# Design review of a nanobody against a GNAT family acetyltransferase

The target was a GNAT family acetyltransferase from unclassified Lachnospiraceae, possibly a single domain of that protein.

Target sequence: MIDVKDVLSLEFYKKSPFHGSYNGIRYRIEKDGDDEKVKLKCTIWPEPYSFEATDDSLKEYYQAEFSNEGLEDIVSYINNKVVHK

Starting nanobody, numbered sequentially along the chain: QVQLVESGGGSVQPGESLRLSCQASGRIFADLDLAWYRQAPGKQRELVARISTEGFLLYGDSAWGRFTISRDNTRNTVYLQMTSLNVEDTAVYYCNGNRDSDGYDDEDAEYWGRGTQVTVSS

Backbone model:
């Protein structure tokens, strides 16, 4: 299982997206939306292809608040998918 | 306490590969989240790749698809395998270790190496 400390702090996501892979699941975490309505967005998809090469029908999206609580929600989301894969 | 020593830097041509190593002293290596950062001239230091104690991976956008971080806890070593290098990858690469398992009283346990130079030029 991953922990909230395993996903970077909010300051990293203000600057750029980050990509990862864990137990057959790939994910991208990024900020999403306008400055005053910015959110966190997590996209997950199965190995082996990149985000761009993966059929959109295989991608799942999850949006959370741009906050530490939102990061915890993303962690729970990823953990749920890893467990049920 | 913990000392991190990078190696494997050097000069290569575009398209080539290079493997960086970072060896940690001390017994707490297995408790560290490990990372590679880089800083190009005139730019801010940026995260390249991170690997948690559980094996959870994160990569910066520029490294994704080209670089691989890995760790060997029996050798107290973290690696960065870099492929398809280009001139924009020229930087000093720094090893980073962070110990923050469960928010204990030692939240300031962050360690940095002195860096190793990677130069990509044609």
């Amino acid at each position: 299982m991953i922990d909230v400390k395993d996903v970077l702090s909010l300051e990293f996501y203000k600057k750029s997206p980050f990509h990862g892979s864990y137990n057959g699941i790939r994910y991208r975490i990024e900020k999403d939306g306008d400055d005053e309505k910015v959110k966190l967005k997590c996209t997950i998809w199965p190995e082996p292809y990149s985000f761009e090469a993966t059929d959109d029908s295989l991608k799942e999206y999850y949006q959370a608040e741009f906050s530490n609580e939102g990061l915890e929600d993303i962690v729970s989301y990823i953990n749920n998918k890893v467990v049920h894969k | 306490q913990v000392q991190l020593v990078e190696s494997g830097g050097g000069s290569v041509q575009p398209g080539e590969s290079l493997r960086l190593s970072c060896q940690a002293s001390g017994r707490i290596f297995a408790d560290l989240d490990l990372a590679w950062y880089r800083q190009a001239p005139g730019k801010q230091r940026e995260l390249v790749a991170r690997i948690s104690t559980e094996g959870f991976l994160l990569y910066g956008d520029s490294a994704w698809g080209r670089f691989t971080i890995s760790r060997d806890n029996t050798r107290n070593t973290v690696y960065l395998q870099m492929t398809s290098l280009n001139v924009e990858d020229t930087a000093v690469y720094y090893c980073n270790g962070n110990r923050d398992s469960d928010g204990y009283d030692d939240e300031d346990a962050e360690y940095w190496g002195r860096g190793t130079q990677v130069t990509v030029s044609s």

Every structure and binding effect described here was predicted by computation, not measured.

1. Phe56Arg+Tyr59Arg changed the binder's CDR2. Phe56 had packed against target Ile2, Asp6, Val7, Tyr22 and Tyr27, while Tyr59 had shared a backbone hydrogen bond with target His19. Against the starting design, the mutant lost on predicted affinity. No reliable bound pose emerged. A charged arginine probably suited the largely hydrophobic patch poorly, although either substitution could have been responsible.

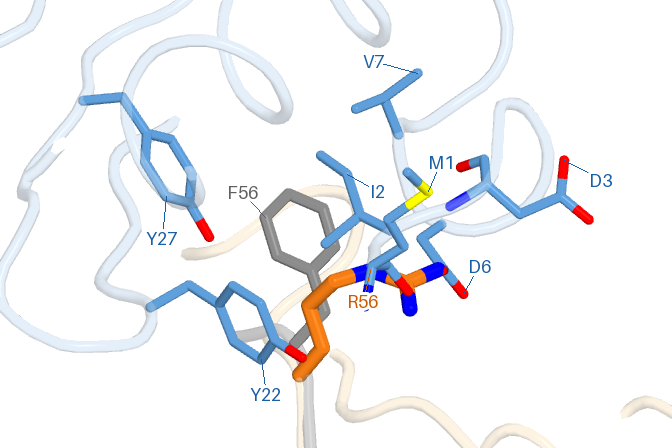
Phe56Arg overlaid on the earlier pose, with the old side chain gray, the new one orange, and target residues including Ile2, Val7, Tyr22 and Tyr27 blue. Dashes in these pictures mark polar contacts in a single prediction; a bond that most other predictions lack is treated as absent in the text.

2. Gly55Phe+Tyr59Thr replaced a binder glycine that had grazed target Tyr22, along with the tyrosine bonded to target His19. The pair was predicted to weaken binding. The complex could not be modelled with confidence. Phenylalanine may have restricted the loop's conformation, or threonine may have been too small a replacement for the ring.

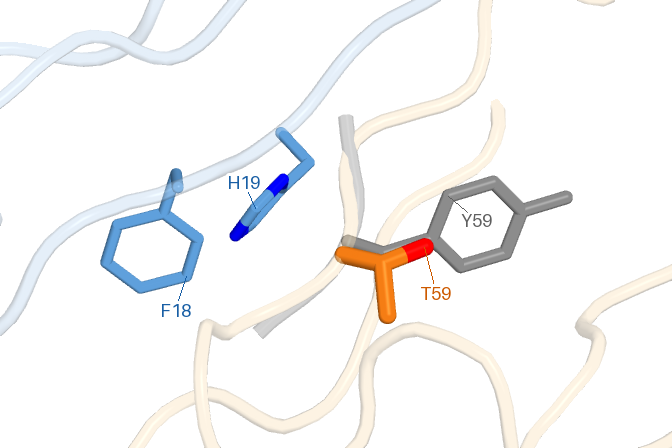
Tyr59Thr beside target Phe18 and His19.

3. Leu57Lys+Tyr59Arg changed two binder residues whose backbones had hydrogen-bonded to target Tyr27 and His19, respectively. With both applied, modelled binding was reduced. The mutant's placement was uncertain. Backbone bonds can in principle survive such substitutions, so the added positive charge or a change in loop shape may have been the cause.

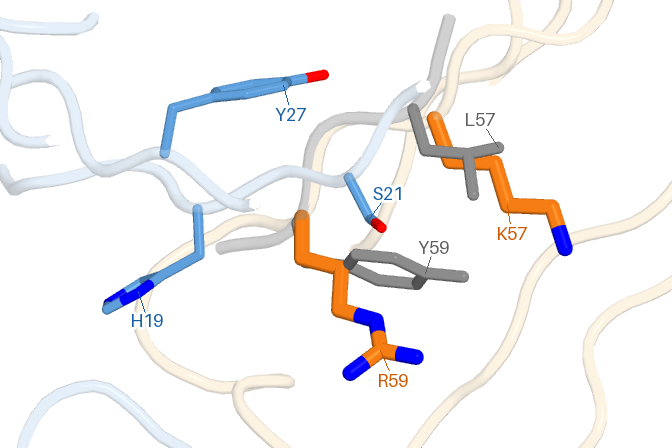
Leu57Lys+Tyr59Arg overlaid on the earlier pose, near target His19, Ser21 and Tyr27.

4. Phe56Ile+Tyr59Leu exchanged two binder aromatics for branched aliphatic residues, one on the target patch around Val7 and Tyr27, the other beside target His19. The mutant fell behind the starting design in computed affinity. It gave no dependable pose, which suggested that hydrophobicity alone could not replace at least one of the rings.

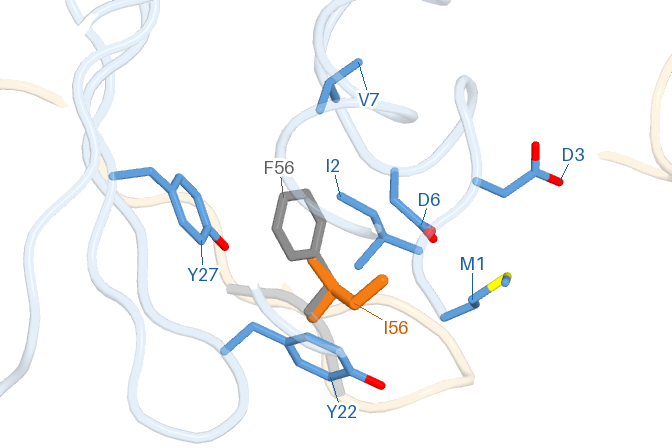
Phe56Ile overlaid on the earlier pose, among target Ile2, Asp6, Val7, Tyr22 and Tyr27.

5. Leu58Ala+Tyr59Trp shortened a binder leucine that had rested on target Val7, Leu8 and Tyr27, and enlarged its neighbour at target His19. The substitutions weakened predicted binding. New contacts could not be assigned. Alanine may have left a hydrophobic gap, and tryptophan may have crowded its surroundings.

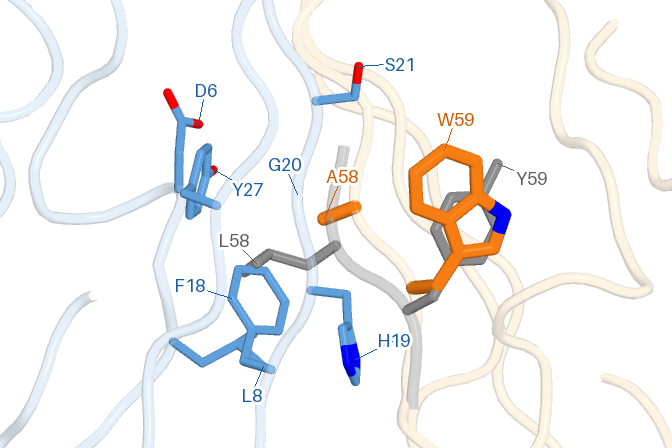
Leu58Ala+Tyr59Trp with target Leu8, Phe18, His19 and Tyr27.

6. Asn98Asp placed a negative charge at a binder CDR3 position that had made no lasting contact with the target. With it applied, predicted binding was enhanced, and the mutant became the current lead. Asp98 made no steady contact either, but binder Asp100 gained a salt bridge to target Lys5. The benefit was probably indirect, through the loop's shape or electrostatics.

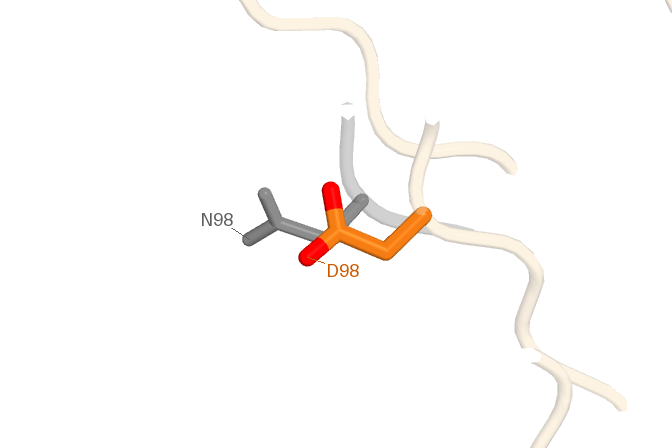
Asn98Asp, with no target residue close enough to draw.

7. Tyr59Lys+Tyr104Met was built on the Asn98Asp lead. Binder Tyr59 had held its backbone bond to target His19, whereas Tyr104 in CDR3 had lacked a stable target partner. Against the current lead, the mutant lost heavily on predicted affinity. No convincing pose was found, so the effects of the two lost rings could not be separated.

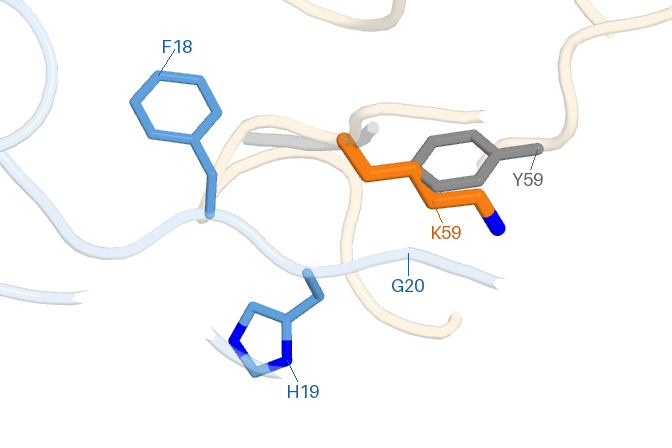
Tyr59Lys overlaid on the earlier pose, beside target Phe18, His19 and Gly20.

8. Asp33Pro+Leu58Met replaced a binder CDR1 aspartate lying near the like-charged target Asp6, and the leucine against target Val7, Leu8 and Tyr27. The pair greatly weakened modelled binding. The binding geometry was unresolved. Proline may have distorted the backbone, or flexible methionine may have fitted less snugly than leucine.

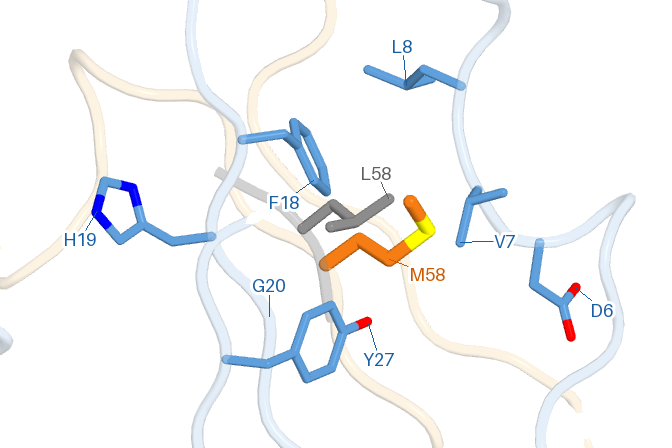
Leu58Met facing target Val7, Leu8 and Tyr27.

9. Glu54Trp+Tyr59Met removed another binder carboxylate close to target Asp6, together with the tyrosine at target His19. With these substitutions, binding was expected to be much reduced. The model offered no trustworthy contacts. Any relief of charge repulsion was apparently outweighed by tryptophan's bulk, the loss of tyrosine, or both.

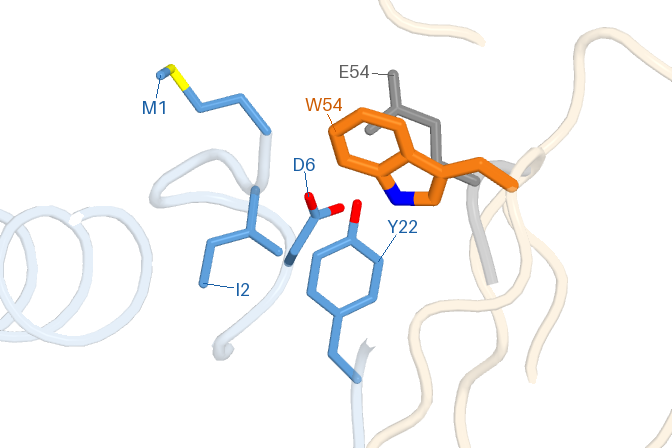
Glu54Trp near target Met1, Ile2, Asp6 and Tyr22.

10. Glu54Val+Leu58Gln removed the same binder charge near target Asp6 and replaced the leucine touching target Val7, Leu8 and Tyr27. The mutant trailed the current lead by a wide margin in computed affinity. It could not be placed reliably. A polar amide on that hydrophobic surface was a plausible cost, though valine may also have contributed.

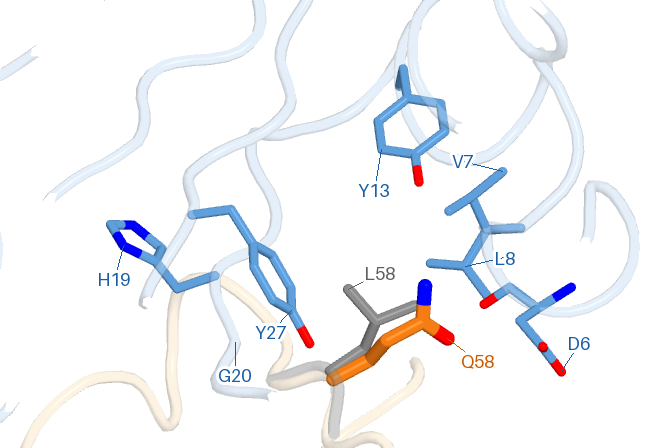
Leu58Gln overlaid on the earlier pose, near target Val7, Leu8 and Tyr27.

11. Tyr59Leu changed only the binder residue whose backbone had paired with that of target His19. It sharply weakened predicted binding. No well-defined complex remained. The backbone bond did not explain this dependence on the side chain; the ring may have supported the binder's own local structure.

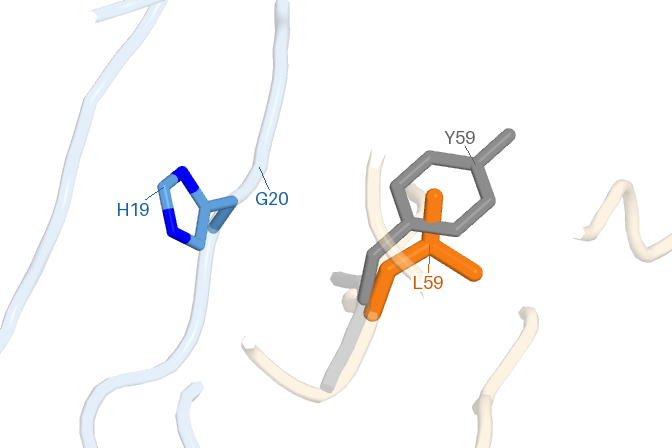
Tyr59Leu beside target His19 and Gly20.

12. Leu58Tyr+Asp100Ile altered the binder leucine packed against target Val7, Leu8 and Tyr27, and the aspartate salt-bridged to target Lys5. With both in place, modelled binding dropped steeply. The new contacts were indeterminate. Tyrosine may have been too large for the leucine's site, or isoleucine may have been a poor neighbour for the charged lysine.

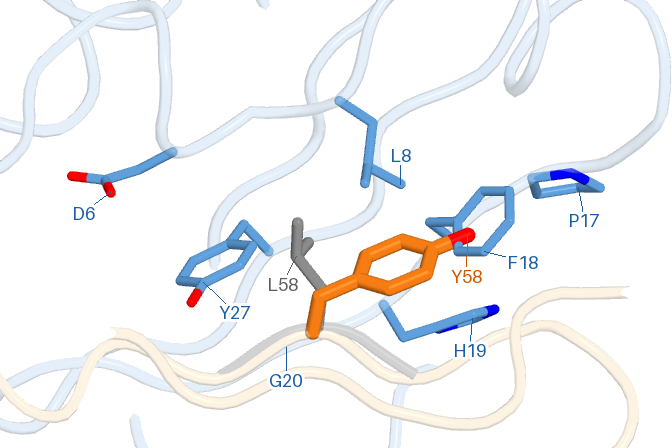
Leu58Tyr overlaid on the earlier pose, with target Leu8, Phe18, His19 and Tyr27.

13. Tyr59Lys put a flexible, positive side chain on the binder's backbone partner for target His19. Against the current lead, the mutant lost a great deal of predicted affinity. It yielded no credible pose. This substitution was therefore sufficient for a large loss without the Tyr104Met of mutant 7, again suggesting a structural role for the ring.

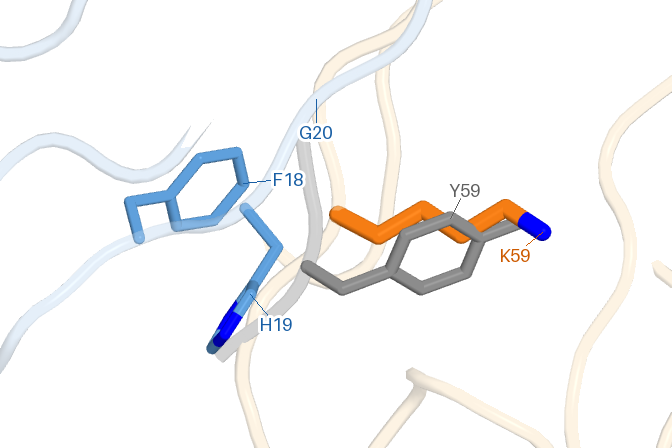
Tyr59Lys next to target Phe18, His19 and Gly20.

14. Ala109Gly removed a methyl group from a binder CDR3 residue with no persistent target contact. It severely weakened computed binding. The bound arrangement became uncertain, and the contacts offered no explanation. Glycine may have made the loop too mobile.

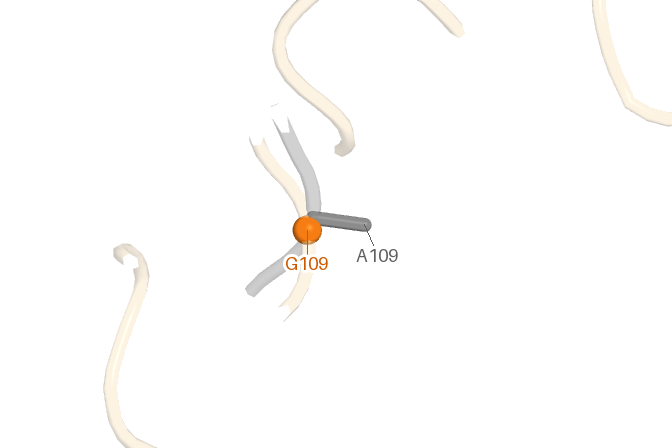
Ala109Gly, with no target residue within drawing distance.

15. Asp33Arg+Ser52Val reversed a binder charge near target Asp6 and replaced a serine that had only brushed that residue. With the pair applied, predicted binding was greatly reduced. No secure pose showed whether a salt bridge could form. Arginine's length or valine's branched, nonpolar side chain may have outweighed any charge attraction.

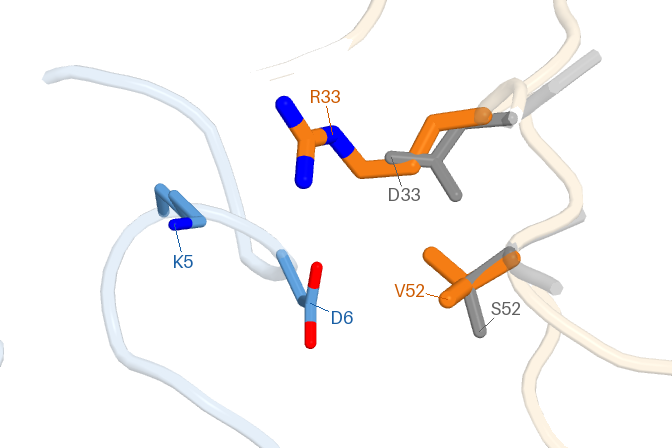
Asp33Arg+Ser52Val near target Lys5 and Asp6.

16. Asp33Leu+Phe56Ile neutralised the binder aspartate near target Asp6 and replaced the ring lying on target Ile2, Asp6, Val7, Tyr22 and Tyr27. The mutant lost to the current lead on modelled affinity. Leu33 made no steady contact, and Ile56 kept target Ile2, Asp6 and Tyr22 but missed Val7 and Tyr27. Binder Leu57 lost its backbone bonds to target Ser21 and Tyr27, and binder Leu58 also left Tyr27. Binder Arg50 gained packing against target Leu8, and binder Asp61 a salt bridge to target Arg28. These gains apparently did not offset the looser fit around Tyr27, which could not be assigned to one substitution.

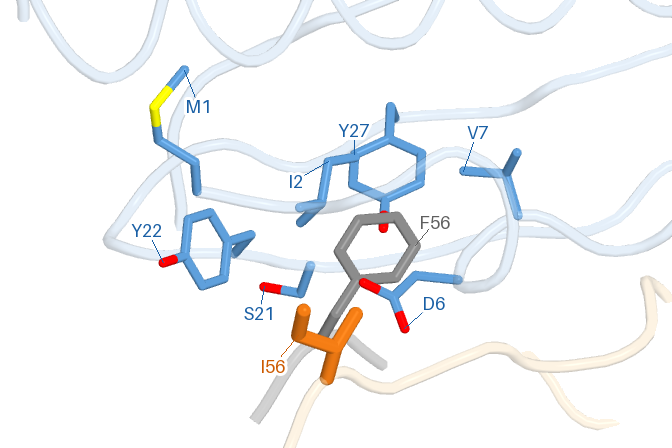
Phe56Ile among target Ile2, Asp6, Val7, Tyr22 and Tyr27.

17. Tyr59Thr put a small hydroxyl-bearing side chain at the binder position whose backbone had bonded to target His19. It was predicted to weaken binding greatly. No pose could be trusted. As with leucine and lysine, the missing aromatic ring seemed the likeliest cause.

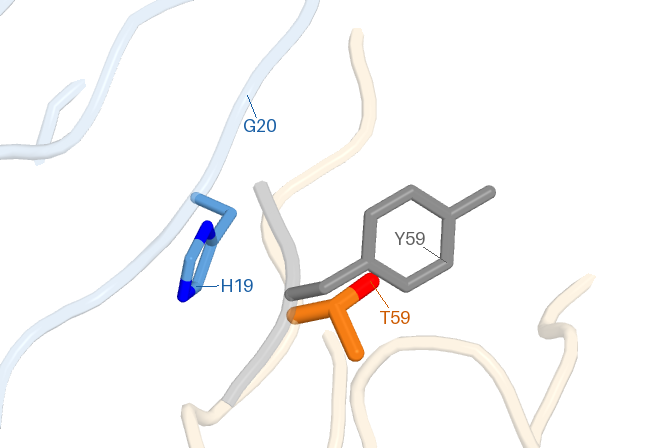
Tyr59Thr beside target His19 and Gly20.

18. Glu54Asn+Asp100Ser neutralised two binder carboxylates, the first close to target Asp6 and the second salt-bridged to target Lys5. With both applied, predicted binding was greatly enhanced, and the mutant became the current lead. Asn54 packed against and hydrogen-bonded to target Asp6, and binder Ser52 gained a hydrogen bond to the same residue. Ser100 only grazed target Lys5. The backbone bond from binder Leu57 to target Ser21 disappeared, as did the hydrogen bond from binder Trp64 to target His19. Replacing a repelling charge with a hydrogen-bond donor was a plausible explanation, but neither substitution was tested alone.

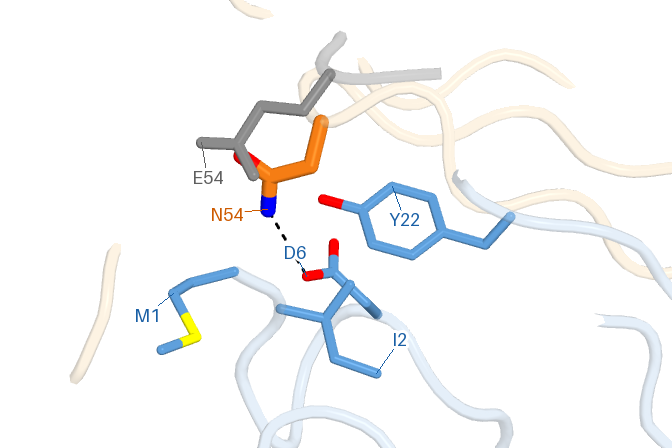
Glu54Asn with target Met1, Ile2, Asp6 and Tyr22.

The best design overall carried Glu54Asn+Asn98Asp+Asp100Ser. It was predicted to bind far better than the starting nanobody, with moderate confidence in the modelled interface.

Final sequence: QVQLVESGGGSVQPGESLRLSCQASGRIFADLDLAWYRQAPGKQRELVARISTNGFLLYGDSAWGRFTISRDNTRNTVYLQMTSLNVEDTAVYYCNGDRSSDGYDDEDAEYWGRGTQVTVSS

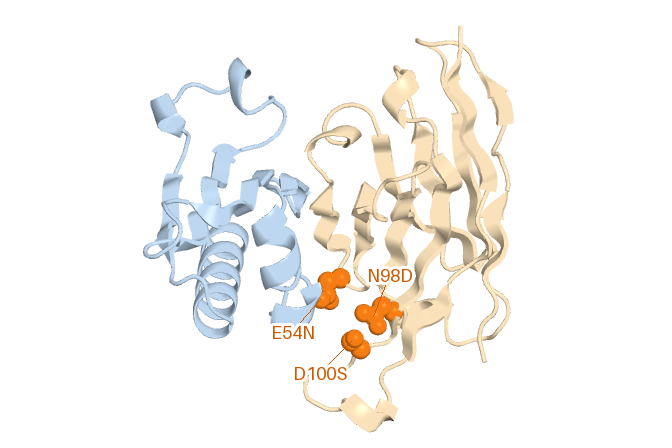
The whole final complex, with the target pale blue, the binder pale orange, and the side chains of Glu54Asn+Asn98Asp+Asp100Ser as orange spheres.

The predictions favoured a hydrophobic core carried by CDR2 and the neighbouring framework. This meant an aromatic binder Phe56 on target Ile2, Val7, Tyr22, Tyr27 and Ile78, and a medium-sized aliphatic binder Leu58 on target Leu8 and Tyr27. Every mutant at these two positions lost, though each carried a second substitution. Binder Leu57 and Tyr59 supplied backbone bonds to target Tyr27 and His19, and single substitutions made the case for keeping Tyr59 especially clear. In the binder's framework, Leu47 covered target Leu8, Phe12 and Phe18, while Asp61 and Trp64 engaged the region around target His19; none of these was varied.

Around target Asp6, the predictions favoured small, neutral hydrogen-bond donors at binder positions 52 and 54, alongside binder Arg50 bonding to the target backbone. In CDR3 they favoured Asp98 and Ala109 despite their lack of steady target contacts, and the best design did without the salt bridge to target Lys5. They argued against removing the rings at binder positions 56 and 59, changing the size or polarity of Leu58, placing glycine at 109 and, less certainly, putting bulky or nonpolar residues at 33, 52 and 54.